A lone tyrosine stands out among the leucines, valines and other residues that make up a mostly β-strand patch on RuvA. This protein, here from Alphaproteobacteria, is a subunit of the Holliday junction branch migration complex, and the patch is the target for a 122-residue nanobody. Every structure and binding outcome below comes from computation, not from measurement.

The target sequence: MIAQLSGRLVSADLTNLILDVQGVGYLIHATGRTLAQIGQPGDMVTLVTELLVREDSLTLYGFKDTAEQAAFRMLQTVQGVGAKAALSILTTLPADELSQAILAGDKAMVSRADGIGPKLAQRIINELAHKLPASLNTGPAPFDLASAGGLEGCG

The starting nanobody: QVQLQESGGGSVQAGGSLKLSCAASGRTSNIFFIGWFRQAPGQDREFVATILRAGITAYADSVKGRFTISRDNAKNTGYLQMNSLKPEDTAVYYCAAGRGPVTVRPSKSWYWGQGTQVTVSS

The two are predicted to dock like this:
């Protein structure tokens, strides 16, 4: 299920933004890349959202598109990678570059992210390389489950 | 000060349905989220579902596809439609609500109902 939130940008800093939705301010955590491209106060903004619930908190995360959200979820399947680490990784590597680094086994690329040491970077690569084909649905277009083309099809 | 009143609990056969309501009263102008948690005997309280004022929802994996949360912002009331109930859904269901647009800690900002019993017999 894809949840979205649209509203007027109130402010943004290095880790979060505030979106005014019908008079209610929503604090949304996002990647540094998304925050850098979010626009100016007063702009209308739409984000793909994910709400994470813990026993003592509700935290709203925002993404520029569903690919960024999917990467955020995929990263958190790795032991030792929580939401903060996943945002850090996606701040450094867009979702498509992250996927390519994982497929290439490029530990150095993954460890460029703040807070991601060599051991955790290797764990991310090892665990996600086995999941990546299932989560990517790599038919570039239309074939497969829904997947009818893509790189192997005639573009 | 916000008070929460649950209703709609009861007993039902497996495969049945119930609809829970959570009506908020008092200073309700900024109810940001309404949610449901449940606790079975001898278990920790667990998250079930929540809905934000803007309609964003989250569900526990164990209830996805079977439970639907909704809210009526004008009435400050949340609803939990529970379909395809199973014996493992038997628990006391607690409504929770909080105000403000930021992450808040339950000990300071969340309000809780007294709970309503849901019993699902096989």

Residues are numbered sequentially along each chain, without an antibody numbering scheme. The tyrosine is the target's Y26, and the nanobody's CDR1 and CDR2 loops meet around it. Each mutant is built from the current lead, the best design so far, and compared with it.

What does R53→S do in CDR2? The starting arginine rests against the target's V24. The mutant is predicted to bind far more tightly and becomes the current lead. S53 hydrogen-bonds to the target's Y26 through both its backbone and its side chain. A short hydroxyl-bearing residue probably suits this spot better than a long, charged one lying against a valine.

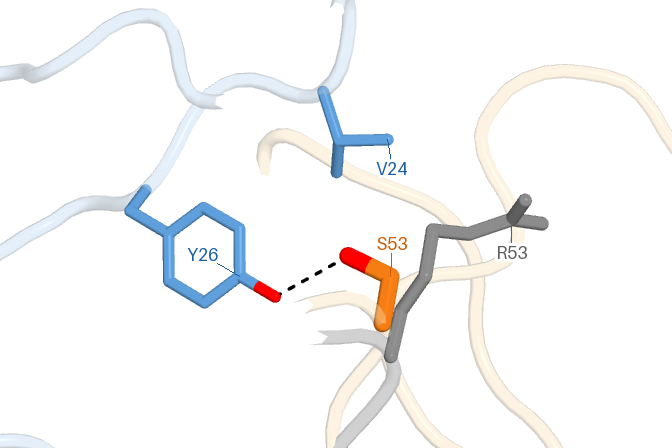
R53→S beside the target's V24 and Y26, with the old side chain in gray, the new one in orange and target residues in blue. Here and below, any dashes link polar atoms that lie close in one sampled model; the text follows the consensus of the predictions, so the two can differ.

How about S107→K in CDR3? The serine touches the target's D56. Predicted binding is about the same, so the lead stays. The lysine also lies against D56, but no salt bridge appears, despite the opposite charges.

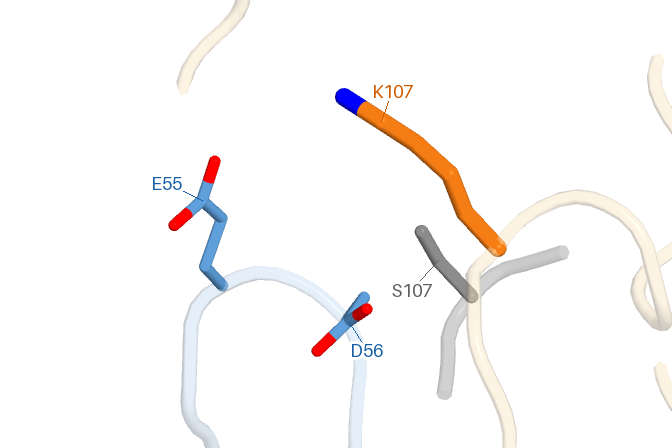
S107→K with the target's E55 and D56.

What happens with F32→L in CDR1? In the current lead, the phenylalanine sits against the target's Y26. Predicted affinity increases, and this mutation is carried forward. L32 touches both V24 and Y26, although the binder's A54 gives up its packing against Y26. Leucine keeps the position hydrophobic, and its shape may fit between those target side chains better than a flat ring does.

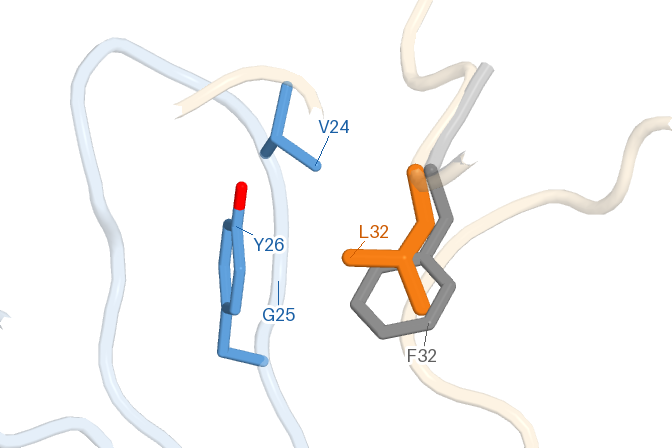
F32→L next to the target's V24, G25 and Y26.

What if L32→T, S53→M and A54→F come together? L32 lies against the target's V24 and Y26, while S53 and A54 hydrogen-bond to Y26. This mutant ranks far worse and is dropped. It yields no reliable model of the complex, so there are no new contacts to read. Losing the serine hydroxyl, shortening the leucine or crowding Y26 could each be responsible.

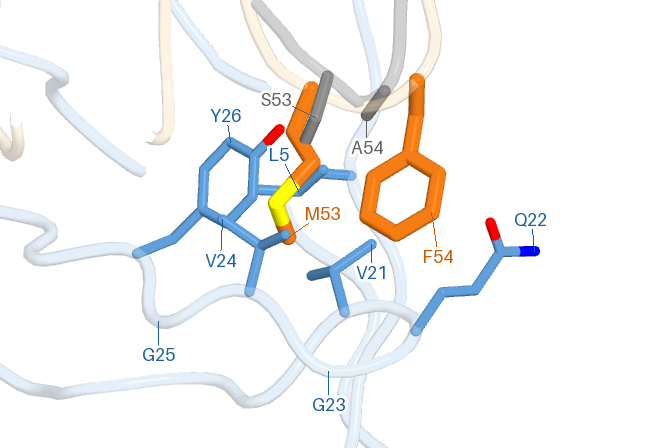
A54→F and S53→M overlaid on the lead's pose, with the target's L5 and V21 through Y26.

How does the combination of L32→I, A54→M and P101→I fare? L32 and A54 flank the target's Y26, and P101, in CDR3, contacts I18 and G25. Predicted binding is much weaker, and the binder's placement becomes uncertain. All the new residues are hydrophobic, so that property alone is evidently not enough. Both this mutant and the previous one enlarge A54, but both also replace L32, which leaves the cause open.

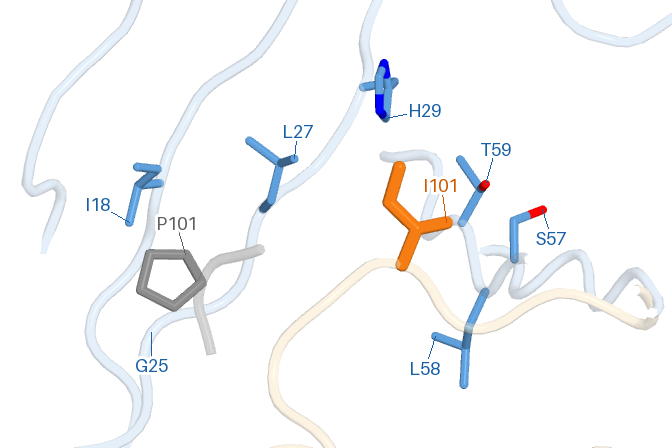
P101→I overlaid on the lead's pose, among the target's I18, G25, L27, H29, S57, L58 and T59.

What comes of R105→K? This CDR3 arginine has no consistent contact with the target. The ranking is essentially unchanged, and the lead is kept. The lysine makes no lasting contact either, so the swap simply preserves a positive charge outside the interface.

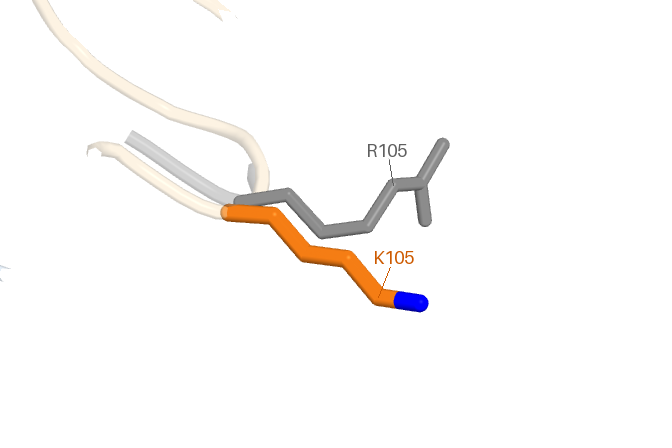
R105→K, with no target residue near enough to draw.

And V102→Y, also in CDR3? The valine only grazes the target's L27. Predicted affinity holds about level, and the mutation is not adopted. The tyrosine finds no steady partner, so its extra surface apparently goes unused.

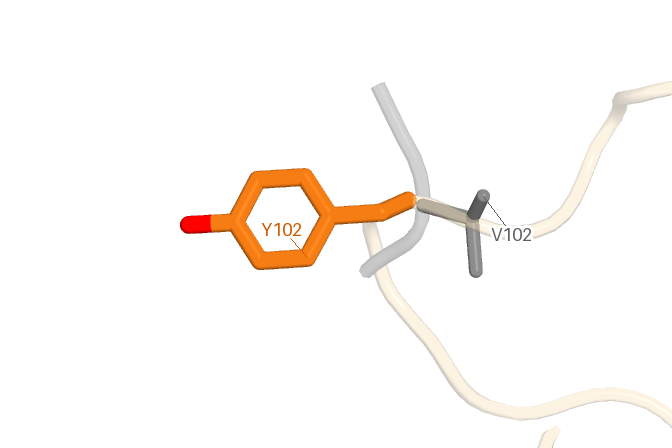
V102→Y, with no target residue in drawing range.

What is the effect of S53→G? The serine bonds to the target's Y26 through its backbone and its hydroxyl. The mutant is predicted to bind far more weakly and is set aside. Glycine keeps the backbone bond, but the side-chain bond is gone. In CDR1, N30 also loses its hydrogen bond to the backbone of the target's G25, and L32 loses touch with V24. Serine's advantage over arginine therefore seems to be more than small size: the hydroxyl likely matters, and glycine's flexibility may also loosen the neighboring contacts.

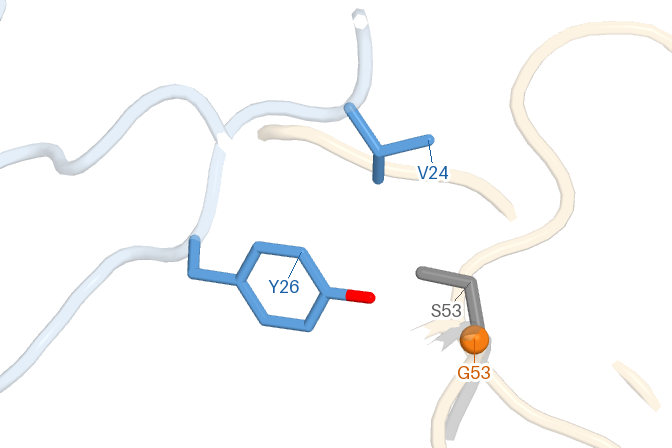
S53→G beside the target's V24 and Y26.

Where do L32→E, F33→W and A58→E lead? L32 contacts the target's V24 and Y26, F33 meets L58, and A58 sits against L51. Predicted affinity decreases sharply, with no dependable binding pose, and the lead stands. Placing charges against hydrophobic side chains is a plausible cause, though the larger tryptophan could contribute too.

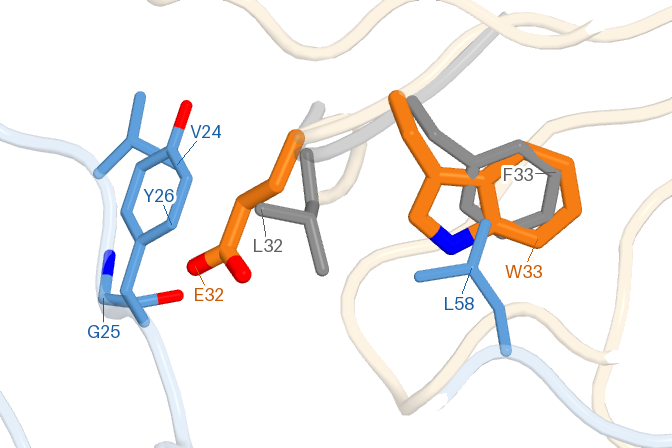
L32→E and F33→W overlaid on the lead's pose, with the target's V24, G25, Y26 and L58.

What about N30→L, I31→F and V102→D together? N30 hydrogen-bonds to the backbone of the target's G25, while I31 brushes V24 and V102 brushes L27. The mutant ranks much worse and goes no further. L30 leans on V24 but cannot make the asparagine's hydrogen bond. F31 has no stable contact, and D102 stays at the edge of L27. The lost bond is a reasonable suspect, although the other mutations cannot be cleared.

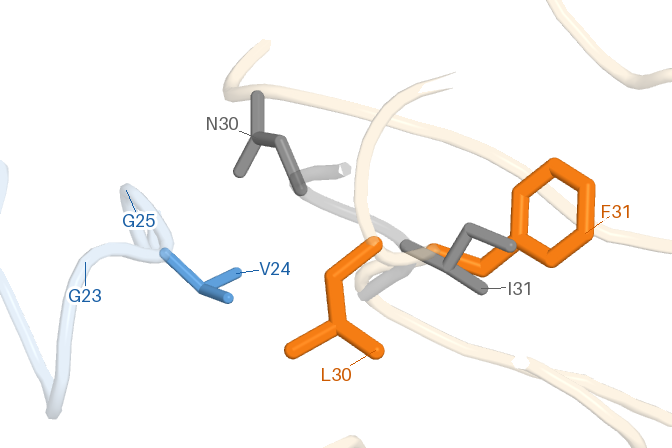
N30→L and I31→F near the target's G23, V24 and G25.

How does CDR2 respond to I56→V, T57→V and A58→Y? I56 nestles against the target's L5 and L51, T57 lightly touches L51, and A58 contacts it as well. Predicted binding is far weaker, so none of these is kept. The complex can no longer be modelled with confidence. Valine may fall short of the surface that isoleucine covers, or tyrosine may be too large for the alanine's place.

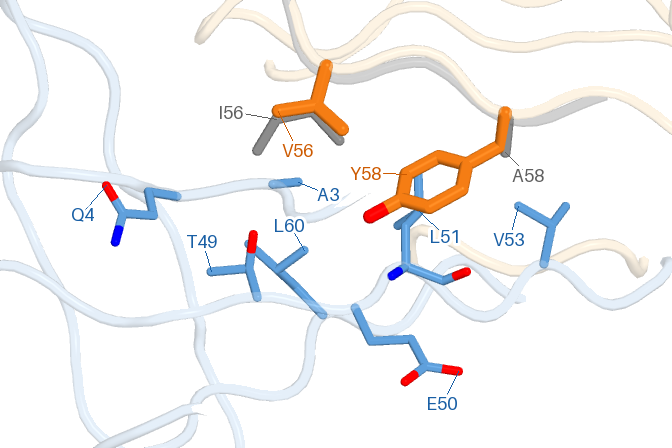
A58→Y and I56→V overlaid on the lead's pose, with the target's A3, Q4, T49, E50, L51, V53 and L60.

What does L32→S do on its own? The leucine spans the target's V24 and Y26. The mutant is predicted to bind much more weakly, has no well-defined pose and is discarded. This time the loss belongs to position 32 alone. A small polar side chain presumably leaves uncovered the hydrophobic surface that leucine, and less favorably phenylalanine, can reach.

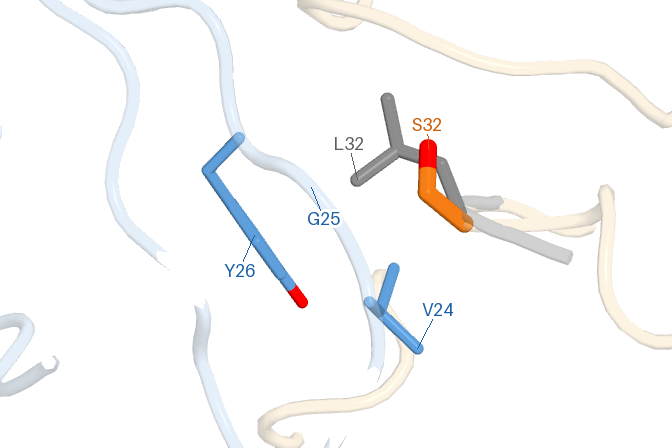
L32→S overlaid on the lead's pose, beside the target's V24, G25 and Y26.

What about T57→I by itself? The threonine is at the fringe of the target's L51. Predicted affinity hardly moves, and the lead remains. I57 makes no persistent contact, and the binder's T50 slips off the target's L58. Added hydrophobic bulk seems to have nothing to lean on here.

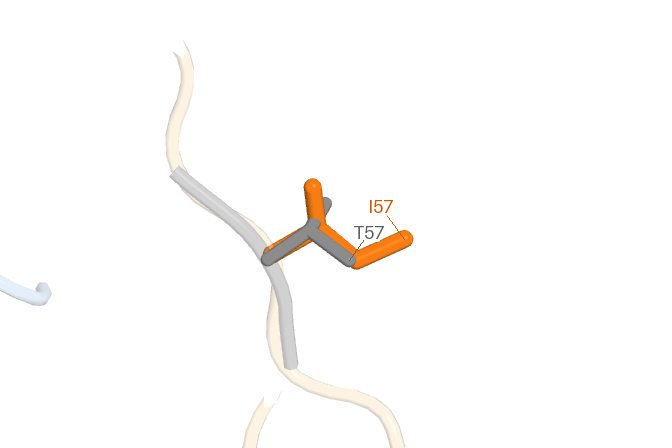
T57→I, with no target residue close enough to show.

How does I31→V play out in CDR1? The isoleucine has only a glancing contact with the target's V24. The mutant ranks far worse, with no trustworthy pose, and is left behind. The contacts do not explain so large an effect from removing one carbon. I31 might help shape the loop that carries N30 and L32, but that is a guess.

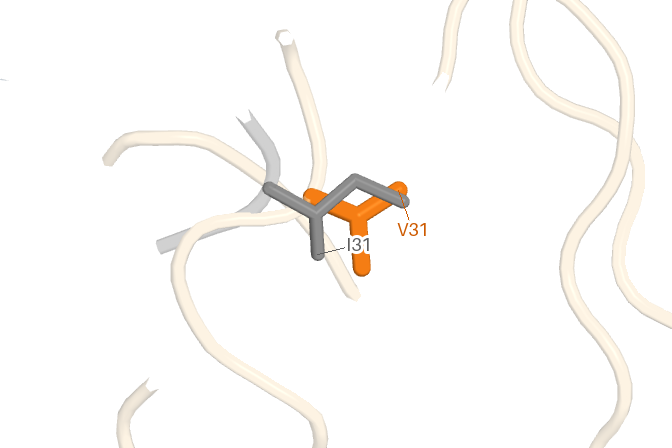
I31→V overlaid on the lead's pose, with no target residue near enough to draw.

What happens when CDR3 takes P101→V, P106→L and S107→K? P101 contacts the target's I18 and G25, and P106 skims D56. In the current lead, S107 touches D56 and shares a backbone-to-backbone hydrogen bond with it. Predicted binding is stronger, and this mutant becomes the lead with all three mutations. V101 lies against I18 and L27, and its backbone hydrogen-bonds to that of G25. L106 and K107 have no steady contacts, and the binder's W110 loses the target's L58.

Unlike proline, valine has a backbone NH to donate, which makes position 101 a tempting explanation. No mutant isolates it, however, and isoleucine offered the same NH in a combination that ranked far worse. The gain belongs to the set.

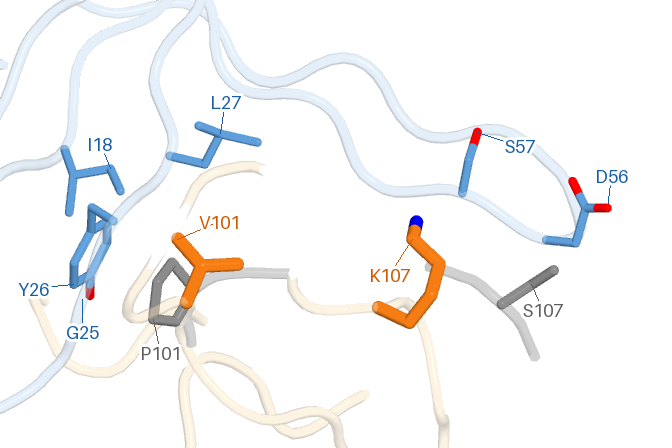
P101→V and S107→K with the target's I18, G25, Y26, L27, D56 and S57.

What does I56→R do in CDR2? The isoleucine now sits against the target's A3, L5 and L51. Predicted affinity decreases steeply, no convincing pose emerges, and the lead is unchanged. A long, charged side chain is probably a poor match for this nonpolar cluster.

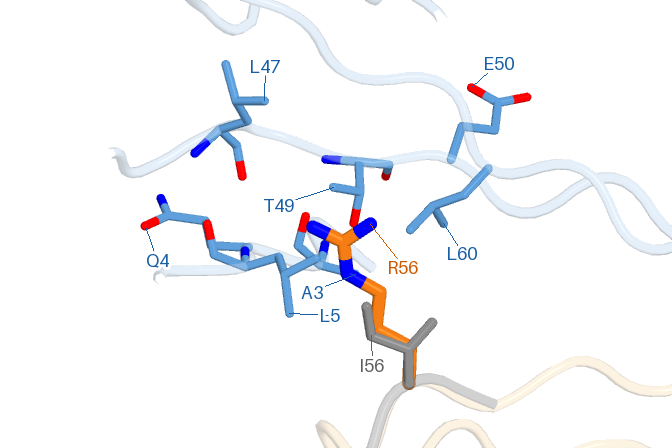
I56→R overlaid on the lead's pose, among the target's A3, Q4, L5, L47, T49, E50 and L60.

The best design overall carries F32→L, R53→S, P101→V, P106→L and S107→K. It ranks far better than the starting nanobody, and its interface is modelled with confidence.

Its sequence: QVQLQESGGGSVQAGGSLKLSCAASGRTSNILFIGWFRQAPGQDREFVATILSAGITAYADSVKGRFTISRDNAKNTGYLQMNSLKPEDTAVYYCAAGRGVVTVRLKKSWYWGQGTQVTVSS

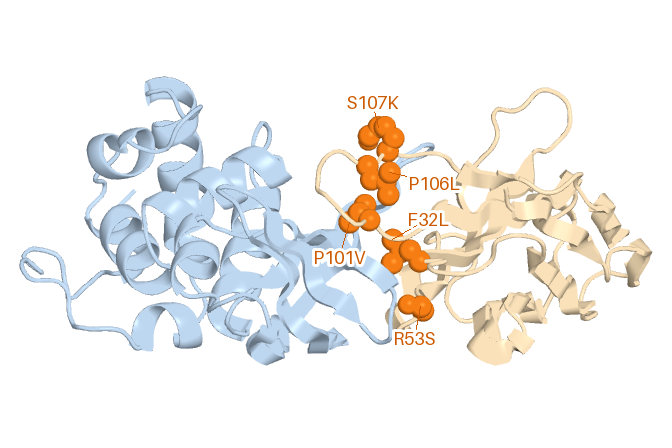
The final complex, with the target in pale blue, the binder in pale orange and the side chains that differ from the start as orange spheres.

So what does this target want? The predictions favor a close fit around its V24, G25 and Y26. On the binder, that means a leucine at 32 to cover V24 and Y26, and a serine at 53 to hydrogen-bond to Y26, helped by the backbone of A54. The target's G25 offers backbone bonds, taken up in the best design by N30 and by V101, which also reaches I18 and L27.

The rest of the modelled interface is largely hydrophobic. The binder's I56 covers the target's A3, L5 and L51, and L52 meets Y26, L51, L58 and L60. F33 rests on L58 and A58 on L51, while F37, F47 and W110 line the target's stretch from V53 to S57. Of these, only position 56 is tested alone, so the others describe the model without being proven requirements.

The predictions disfavor serine at 32, arginine or glycine at 53, arginine at 56 and trimming I31 to valine. Bulky or charged replacements for A54 and A58 appear only in combinations that rank far worse, so they call for caution. The single swaps at 57, 102, 105 and 107 make little predicted difference.